# Reading an antibody interface on a bacterial transglutaminase-like domain

## The target and its site

The target is a transglutaminase domain-containing protein from Bacillota, possibly one domain of a longer chain. The binder is an antibody Fv, a paired VH and VL, with each chain numbered sequentially from its first residue.

Target sequence: MLKTQAAQMGTINKAKYIHDFLINMLEHSDMSDPVKYNALQTMSAKTGVCNVYTTLFCIFSRYCGLNTGTVVYDMKDLDMKHCYNTIIMDNGEERCIDVFWDDLAGYDKYFLETKEANAISHTKR

Starting binder: VH: DVQLQESGPSLVKPSQTLSLTCSVTGDSITSGRWSWIRKFPGNRLEYMGYVGKLGSTKYNPSLKSRISITRDTSKNQYYLDLNSVTTEDTATYYCANTPRGYWGQGTLVTVSA VL: DIVLTQSPATLSVTPGNSVSLSCRASQSVYEILHWYQQKSHESPRLLIKYANVLESGIPSRFSGSGSGTDFTLSINSVETEDFGMYFCQQNLLFPPTFGGGTKLEIK

Computed backbone of the complex, before any changes:
Amino acid sequence: MLKTQAAQMGTINKAKYIHDFLINMLEHSDMSDPVKYNALQTMSAKTGVCNVYTTLFCIFSRYCGLNTGTVVYDMKDLDMKHCYNTIIMDNGEERCIDVFWDDLAGYDKYFLETKEANAISHTKR
Amino acid sequence: DVQLQESGPSLVKPSQTLSLTCSVTGDSITSGRWSWIRKFPGNRLEYMGYVGKLGSTKYNPSLKSRISITRDTSKNQYYLDLNSVTTEDTATYYCANTPRGYWGQGTLVTVSA
Amino acid sequence: DIVLTQSPATLSVTPGNSVSLSCRASQSVYEILHWYQQKSHESPRLLIKYANVLESGIPSRFSGSGSGTDFTLSINSVETEDFGMYFCQQNLLFPPTFGGGTKLEIK
Repeated sequence: MLKTQAAQMGTINKAKYIHDFLINMLEHSDMSDPVKYNALQTMSAKTGVCNVYTTLFCIFSRYCGLNTGTVVYDMKDLDMKHCYNTIIMDNGEERCIDVFWDDLAGYDKYFLETKEANAISHTKR
Repeated sequence: DVQLQESGPSLVKPSQTLSLTCSVTGDSITSGRWSWIRKFPGNRLEYMGYVGKLGSTKYNPSLKSRISITRDTSKNQYYLDLNSVTTEDTATYYCANTPRGYWGQGTLVTVSA
Repeated sequence: DIVLTQSPATLSVTPGNSVSLSCRASQSVYEILHWYQQKSHESPRLLIKYANVLESGIPSRFSGSGSGTDFTLSINSVETEDFGMYFCQQNLLFPPTFGGGTKLEIK
């Protein structure tokens, strides 16, 4: 039981490190700017929109052994797409991470949100 | 502890270039987005553009190619150049880091002959 | 550009009473809407970020609510120092845009 808590703390710290590393490495672009789709463009990018942040988070986090994924959804009222990451915590709980919107916010507003909180903050209507 | 201060001329003639400096203390201008915002007579605010962490810029389309924002990281300053001004550019100009709530005092620039 | 419409344009209130200021967006800005106060001869002061997050150092009598297109700034028990202009700002889509403001004045 204590081992599970220690493992989860390691997962949180790794996710936070990668989150902060990407924020320091990348420059936030406007959501309407051209989307970069391939790994070469993504890895060489110094600017980008949500897909750059989401792709690099998956690459780095999976390299570090974290169980992460991506979500892409339609922002219907805006006729555009947005994306963010998911992570499976050591206790099996799924959490949400939006590094792109955190870079814009300047603090950890969308770091490890519950699915319920993310449904509110990222709701398409 | 973070302070922004605008400096530059208060009067500019039509067709000239308006040039302003923002001096930042208490934080590095490489830490985020640093912007210029202006307030017209009648209280209308307009976001003009920014220079980002890595030196990229983005400008309000309403300003077309008249605007340039540059920086000098060794002086921890960033700059506004607005070309071909008219009397409609008369406004109070602010430098700002809006996500962090940092604003300069503002400087009134009047464009008149 | 996303248009933000603030109402009322002017709101007269006796200190001690509570008020609500409205901001409506021409399209959804999700929760990415911020509130500023600007007093005469001062720079804008950030009050509320992301619709409902109180900025550090701002009195708790200020609060915000809403998402999507309809947003409200509430001031419980207005104090004499609260009089001035209030602006909303969206930062979802570039360029960020501001509302036309609500002037809060003594009744």

In the starting model, VH sits over the target's Ile23 to His28 stretch, with Asp103 nearby. VL covers Leu78, Trp101, Ala105 and the Tyr107 to Tyr110 loop. The surface is mixed: acids at Glu27 and Asp103, a base at Lys109, and aromatic and greasy patches between them.

Everything here is computed: structures come from a prediction model, and its interface score, not a laboratory assay, settles each outcome. The baseline is the best-predicted design so far. A candidate replaces it only if predicted stronger, and then all its substitutions are carried forward.

## VH Lys53→Thr + VH Ser56→Lys + VL Lys49→Thr

Does combining VH Lys53→Thr and Ser56→Lys, both in CDR-H2, with VL Lys49→Thr in the framework raise, lower or preserve predicted binding?

It lowers it, by a large margin, so the starting design remains the baseline. There, VH Lys53 forms a salt bridge with target Asp103 and hydrogen bonds around Ile23, Leu26 and Glu27. VH Ser56 only grazes Glu27, and VL Lys49 lies against Tyr107. The candidate's placement is too uncertain to read new contacts. One plausible factor is that threonine, short and uncharged, cannot replace lysine's charge opposite Asp103.

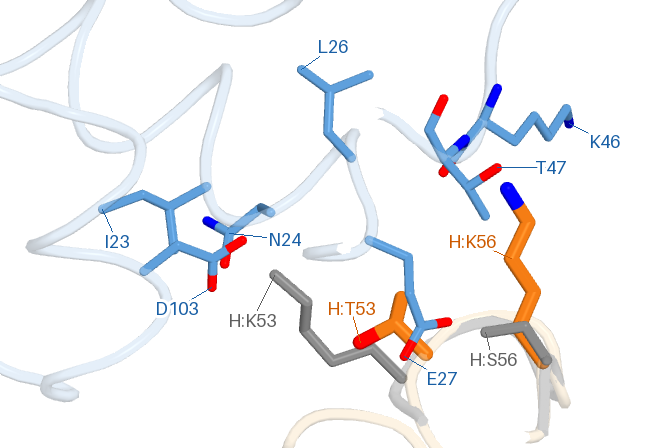
VH Lys53→Thr and Ser56→Lys near target Glu27 and Asp103, with old side chains gray, new ones orange and target residues blue, the variant laid onto the earlier pose. Only one of the repeated predictions is pictured each time, with dashes for its possible hydrogen bonds; a bond that most other predictions lack is treated as absent in the text.

## VH Leu54→Asn + VH Ser56→Tyr + VL Tyr50→Val

Is the candidate with VH Leu54→Asn and Ser56→Tyr in CDR-H2, plus VL Tyr50→Val in CDR-L2, a weaker or stronger partner for the target?

Stronger, by prediction, and it becomes the baseline. VH Leu54 had rested on target Leu26 and Glu27; Asn54 makes no steady contact. VH Tyr56 now covers Glu27. VL Val50 gives up Ala105 and Tyr107 but keeps Lys109, adds Tyr110 and gains a backbone hydrogen bond to Lys109. Nearby, VL Asn52 also hydrogen-bonds Lys109, while VH Lys58 loses its salt bridge with Asp33. The larger Tyr56 may help by covering more surface, but the three substitutions cannot be separated.

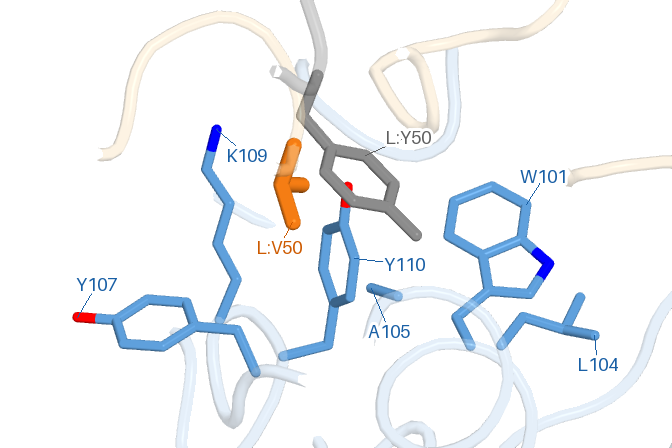
VL Tyr50→Val beside target Tyr107, Lys109 and Tyr110.

## VH Tyr56→Gly + VL Val50→Tyr + VL Leu93→Ser

We are deciding which designs to keep: should VH Tyr56→Gly, VL Val50→Tyr and VL Leu93→Ser (CDR-L3) together bind worse than the baseline?

Yes, much worse, according to the prediction, and the baseline stays. In it, VH Tyr56 covers target Glu27, VL Val50 touches Lys109 and Tyr110, and VL Leu93 sits against Leu78 and Met80. No replacement contact can be read reliably. A likely contributor is lost bulk, since glycine has no side chain and serine is smaller and more polar than leucine. Returning Tyr50 to its starting identity did not rescue the combination.

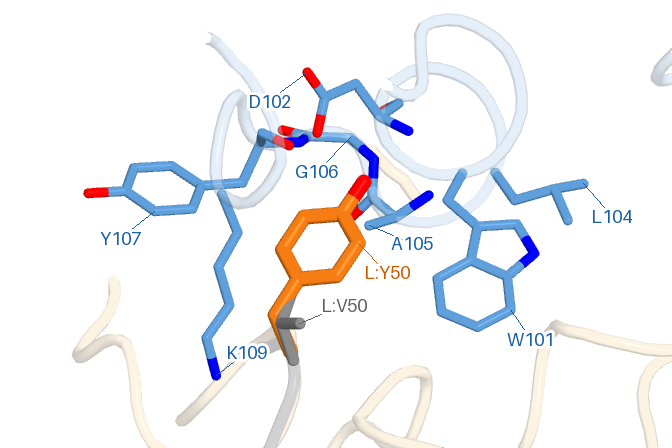
VL Val50→Tyr near target Tyr107 and Lys109, the variant laid onto the earlier pose.

## VH Lys53→Tyr + VL Glu31→Val + VL Asn91→Ser

What is the expected outcome of VH Lys53→Tyr combined with VL Glu31→Val in CDR-L1 and VL Asn91→Ser in CDR-L3?

Probably much diminished binding; the baseline is unchanged. Its VH Lys53 side chain hydrogen-bonds the backbone of target Ile23 and lies against Asn24 and Glu27. VL Glu31 pairs with Lys109 and hydrogen-bonds Tyr110, and VL Asn91 hydrogen-bonds the backbone of Leu104. The candidate's own contacts are not dependable. Valine can neither carry a charge nor hydrogen-bond through its side chain, which may leave Lys109 unpaired.

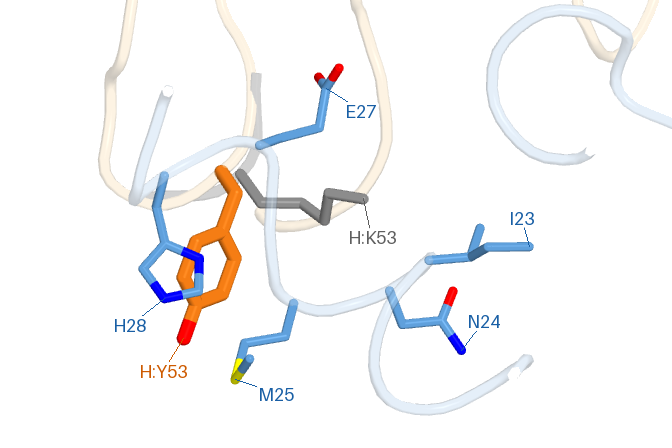
VH Lys53→Tyr near target Ile23, Asn24 and Glu27, the variant laid onto the earlier pose.

## VH Lys53→Tyr + VH Tyr56→Gly + VH Pro99→Phe

Do VH Lys53→Tyr, Tyr56→Gly and Pro99→Phe, the last in CDR-H3, raise, lower or preserve predicted binding?

They lower it, and the baseline stands. Tyr53 settles on target Met25 and Glu27, with a backbone hydrogen bond to Glu27, but Gly56 loses its hold on Glu27. Phe99, replacing a proline without steady contact, reaches His28, Asp103, Leu104 and Gly106. VL Gln27 and Leu92 meanwhile drop Leu78 and Trp101. Phenylalanine adds contact but no charge to answer Asp103, which may limit its value.

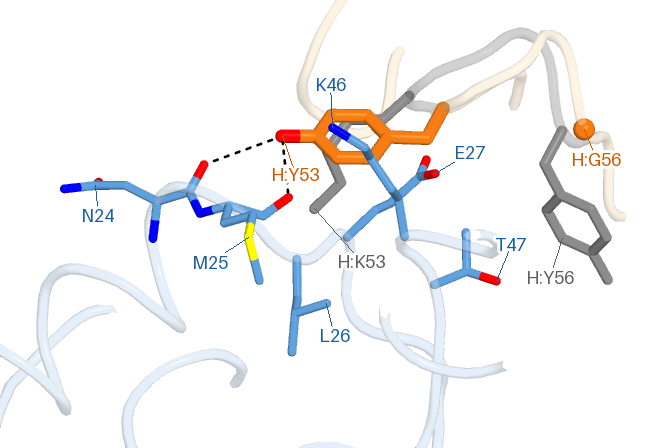
VH Lys53→Tyr and Tyr56→Gly near target Met25 and Glu27, the old binder laid onto the new pose.

## VH Arg33→Tyr + VH Asn54→Pro + VL Leu93→Tyr

Is the candidate carrying VH Arg33→Tyr (CDR-H1), VH Asn54→Pro and VL Leu93→Tyr a weaker or stronger partner?

Weaker, it appears from the model, so the baseline remains. VH Arg33 had bridged target Glu27 and Asp103. Tyr33 touches both, plus His28, and hydrogen-bonds Asp103 and the backbone of His28. Pro54 gains Glu27, and VL Tyr93 trades Met80 for Met31 and Ser32 while keeping Leu78. Many contacts are gained, yet the prediction falls; tyrosine's lack of positive charge between two acids is a possible reason.

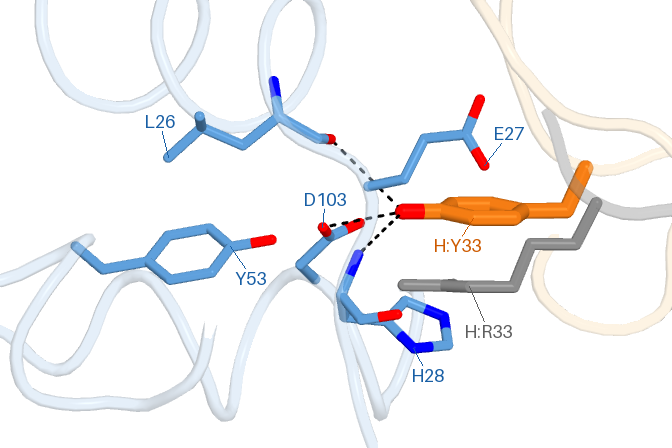
VH Arg33→Tyr near target Glu27, His28 and Asp103.

## VH Pro99→Arg + VL Phe94→Arg

Should a candidate with VH Pro99→Arg and VL Phe94→Arg, one in each chain's third CDR, be expected to bind worse than the baseline?

No, it is predicted to bind better, and both substitutions are carried forward. Neither old residue held steady contact. VH Arg99 now forms a salt bridge with target Asp103, hydrogen-bonds the backbone of Asp102 and Asp103, and rests on Gly106. VL Arg94 lies on Asp30 and pairs with Asp33, which VH Lys58 also engages again. Positive charge facing acidic residues is the natural inference, though the two arginines are not tested apart.

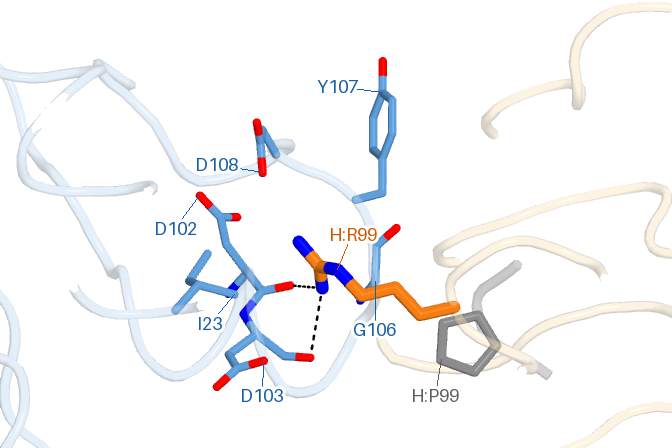
VH Pro99→Arg near target Asp102, Asp103 and Gly106.

## VH Gly32→Tyr + VH Lys58→Asn + VL Asn91→Lys

What is the expected outcome of VH Gly32→Tyr in CDR-H1, VH Lys58→Asn in CDR-H2 and VL Asn91→Lys in CDR-L3?

Probably improved binding; all three join the baseline. VH Tyr32 makes no steady contact, as Gly32 made none. VH Asn58 exchanges the salt bridge with target Asp33 for a hydrogen bond to the backbone of His28. VL Lys91 loses the hydrogen bond to the backbone of Leu104 and merely approaches Leu104 and Ala105. These contacts do not explain the gain.

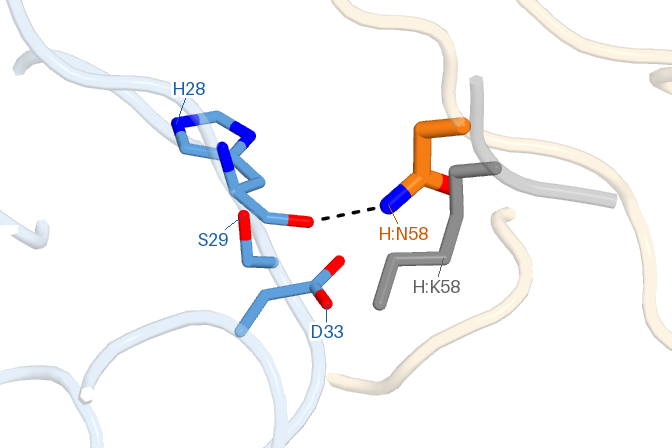
VH Lys58→Asn near target His28 and Asp33.

## VL Ser28→Gly + VL Glu31→Pro + VL Arg94→Tyr

Do VL Ser28→Gly and Glu31→Pro in CDR-L1, with VL Arg94→Tyr in CDR-L3, raise, lower or preserve predicted binding?

They lower it, leaving the baseline in place. Gly28 loses the hydrogen bond to target Asp77. Pro31 gives up the salt bridge with Lys109 and the hydrogen bond to Tyr110, keeping only a marginal touch on Tyr110. Position 94 lacks steady contact before and after. Proline's uncharged side chain cannot pair with Lys109, a plausible part of the loss.

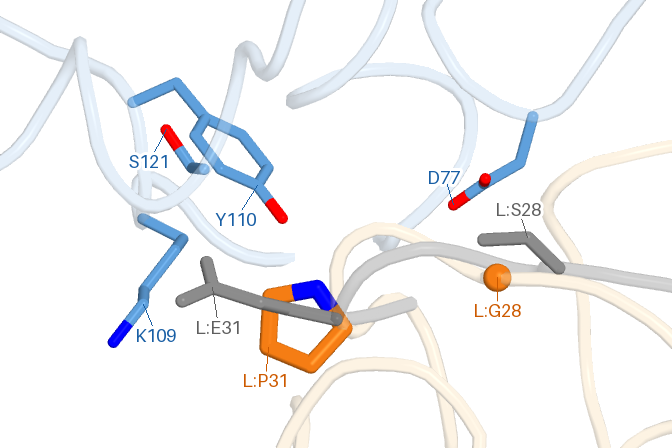
VL Glu31→Pro and Ser28→Gly near target Asp77, Lys109 and Tyr110.

## VH Tyr50→Phe + VH Asn54→Gln + VL Tyr30→His

Is the candidate with VH Tyr50→Phe and Asn54→Gln in CDR-H2, plus VL Tyr30→His in CDR-L1, a weaker or stronger partner?

Apparently neither: predicted binding is about the same, and the baseline is retained. VH Phe50 rests on target His28 but loses Tyr50's hydrogen bond to that residue's backbone. Gln54 loses the hydrogen bond to the backbone of Met25. VL His30 keeps Met75 and Trp101, gives up Asp77, Leu78, His122 and Thr123, and hydrogen-bonds the backbone of Ser121. Histidine is still aromatic, which may help it hold Trp101.

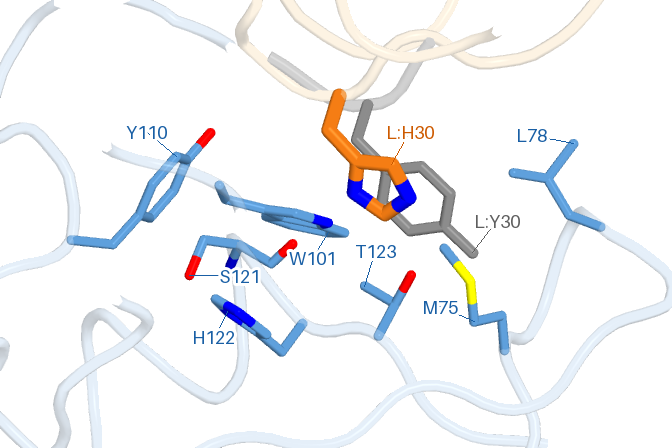
VL Tyr30→His near target Met75, Trp101 and Ser121.

## VL Glu31→Leu + VL Leu92→Pro

For deciding what to keep, should the pair VL Glu31→Leu and VL Leu92→Pro, in CDR-L1 and CDR-L3, bind worse than the baseline?

Yes, much worse by prediction; the baseline stays. It has Glu31 paired with target Lys109, hydrogen-bonded to Tyr110 and resting on Ser121, while Leu92 lies against Trp101. The candidate's contacts cannot be trusted. Leucine is greasy and uncharged, so it probably cannot satisfy Lys109, but Pro92 may share the blame.

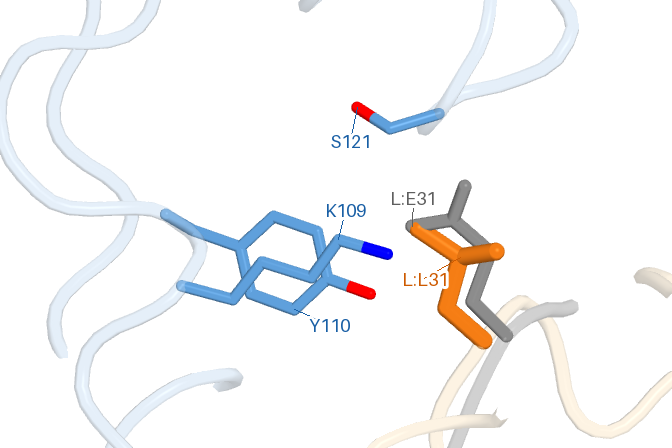
VL Glu31→Leu near target Lys109, Tyr110 and Ser121, the variant laid onto the earlier pose.

## VH Tyr32→Asn + VH Arg33→Lys + VL Lys49→Arg

What is the expected outcome of VH Tyr32→Asn and Arg33→Lys in CDR-H1, together with VL Lys49→Arg?

Probably diminished binding, so the baseline holds. VH Asn32, like Tyr32, lacks steady contact. VH Lys33 keeps the salt bridge with target Asp103 but only rests on Glu27, losing that salt bridge and the hydrogen bond to the backbone of Leu26. VL Arg49 stays on Tyr107 and adds a hydrogen bond to the backbone of Gly106. Lysine keeps the charge but has fewer hydrogen-bonding groups than arginine, a possible cause.

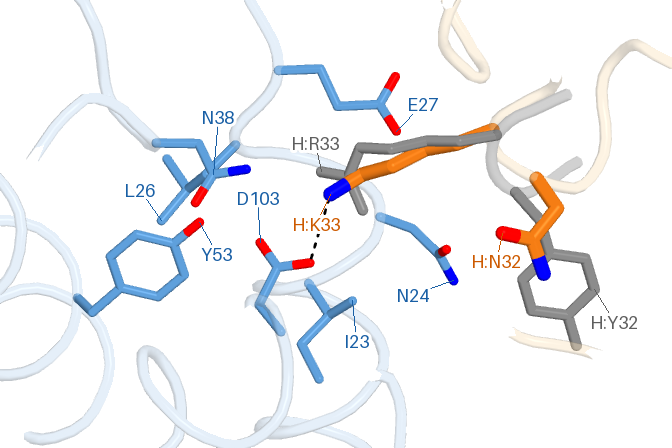
VH Arg33→Lys and Tyr32→Asn near target Leu26, Glu27 and Asp103.

## VL Glu31→Leu + VL Ile32→Val + VL Arg94→Lys

Do VL Glu31→Leu and Ile32→Val in CDR-L1, plus VL Arg94→Lys, raise, lower or preserve predicted binding?

They lower it greatly, and the baseline remains. The predicted pose itself changes, so contacts cannot be compared one for one. Leu31 only grazes target Met75. Val32 touches Leu104 instead of Trp101, Ala105 and Tyr110. Lys94 pairs with Asp30 but lies close to Lys36, a like charge. Losing Glu31's charge opposite Lys109 may again matter.

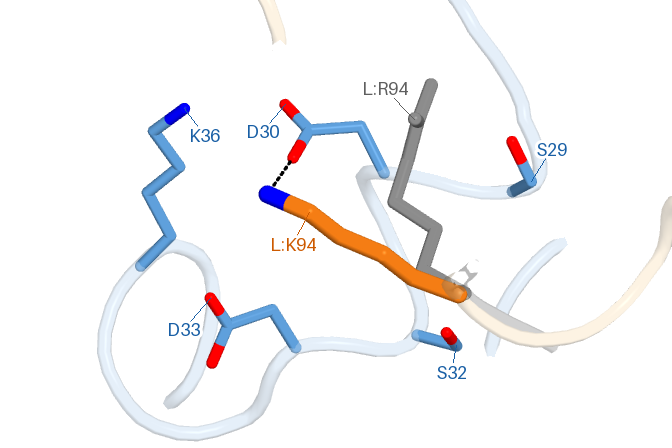
VL Arg94→Lys near target Asp30 and Lys36, the old binder laid onto the new pose.

## VH Arg33→Tyr + VL Glu31→Asp + VL Arg94→Phe

Is the candidate with VH Arg33→Tyr, VL Glu31→Asp and VL Arg94→Phe a weaker or stronger partner?

Weaker, the prediction suggests, and the baseline stays. VL Asp31 keeps the salt bridge with target Lys109 and the hydrogen bond to Tyr110, though it leaves Ser121. VL Phe94 gains Ser29 and Asp30. VH Tyr33 hydrogen-bonds Asp103 and the backbone of His28 but cannot form Arg33's salt bridges with Glu27 and Asp103. That missing charge is a reasonable suspect, not an isolated cause.

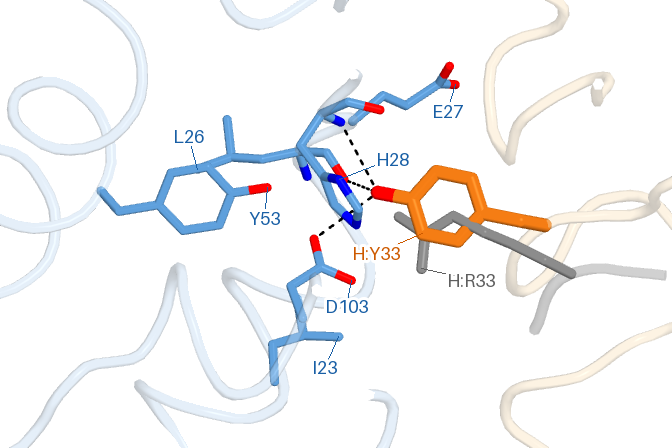
VH Arg33→Tyr near target Glu27, His28 and Asp103.

## VH Arg33→Lys + VH Gly52→Ile + VL Tyr30→Leu

Should VH Arg33→Lys, VH Gly52→Ile in CDR-H2 and VL Tyr30→Leu be expected to bind worse than the baseline?

Yes, worse by prediction, so the baseline is kept. The pose shifts. VH Lys33 retains target Asp103 but loses Glu27, and Ile52 makes only marginal contacts. VL Leu30 keeps Trp101 and adds Arg125, but loses Met75, Asp77, Leu78, His122 and Thr123. VL Glu31 also loses its salt bridge with Lys109. Leucine is smaller than tyrosine and not aromatic, which may explain part of the lost coverage.

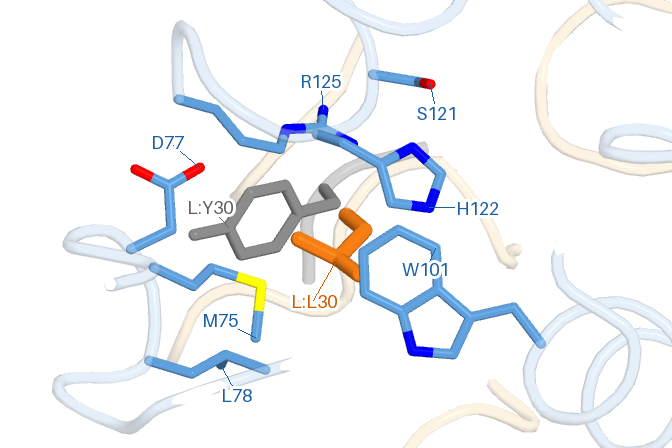
VL Tyr30→Leu near target Met75, Trp101 and Arg125.

## The best design

The overall best is the baseline set by VH Gly32→Tyr + VH Lys58→Asn + VL Asn91→Lys. It also carries VH Leu54→Asn, Ser56→Tyr and Pro99→Arg, with VL Tyr50→Val and Phe94→Arg. It is predicted to bind far better than the starting design.

Final binder: VH: DVQLQESGPSLVKPSQTLSLTCSVTGDSITSYRWSWIRKFPGNRLEYMGYVGKNGYTNYNPSLKSRISITRDTSKNQYYLDLNSVTTEDTATYYCANTRRGYWGQGTLVTVSA VL: DIVLTQSPATLSVTPGNSVSLSCRASQSVYEILHWYQQKSHESPRLLIKVANVLESGIPSRFSGSGSGTDFTLSINSVETEDFGMYFCQQKLLRPPTFGGGTKLEIK

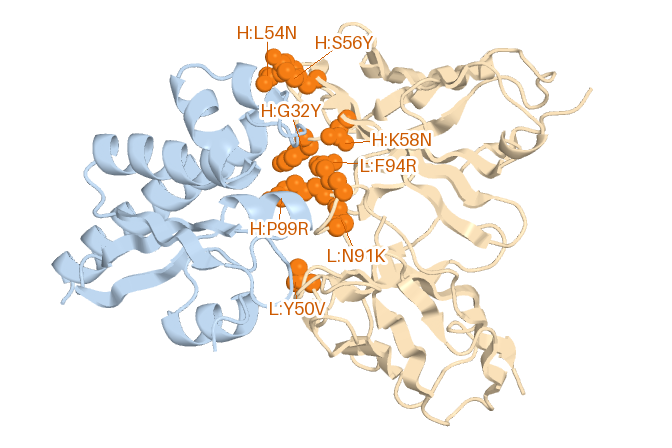
The whole final complex, with the target pale blue, the binder pale orange and the side chains that differ from the start as orange spheres.

## What this target wants from a binder

The predictions favor positive charge on VH facing the target's acids. Arg33 spans Glu27 and Asp103, and both tyrosine and lysine there appear only in weaker candidates. Lys53 follows the same pattern against threonine and tyrosine. At position 99, arginine arrives with a gain and phenylalanine with a loss. Tyr56 is the favored cover for Glu27; glycine there accompanies losses.

On VL, the predictions favor an acid at position 31 to meet Lys109. Valine, leucine and proline all coincide with losses; aspartate preserves the pairing, but its candidate is also weaker, alongside other changes. An aromatic at position 30 suits the surface around Met75 and Trp101: histidine is tolerated, while leucine comes with a loss. Val50 and Leu93 are best kept, as small or greasy contacts beside Lys109 and Leu78.

Some positions remain unclear. VH 50 and 54 tolerate phenylalanine and glutamine together. VL Arg94 arrives with a gain yet lacks steady contact in the final model, so its role is uncertain. Because substitutions came in groups, these are leanings, not isolated effects. The main things to avoid are removing charge opposite Glu27, Asp103 or Lys109, stripping bulk from VH 56, and assuming that new contacts alone will raise predicted binding.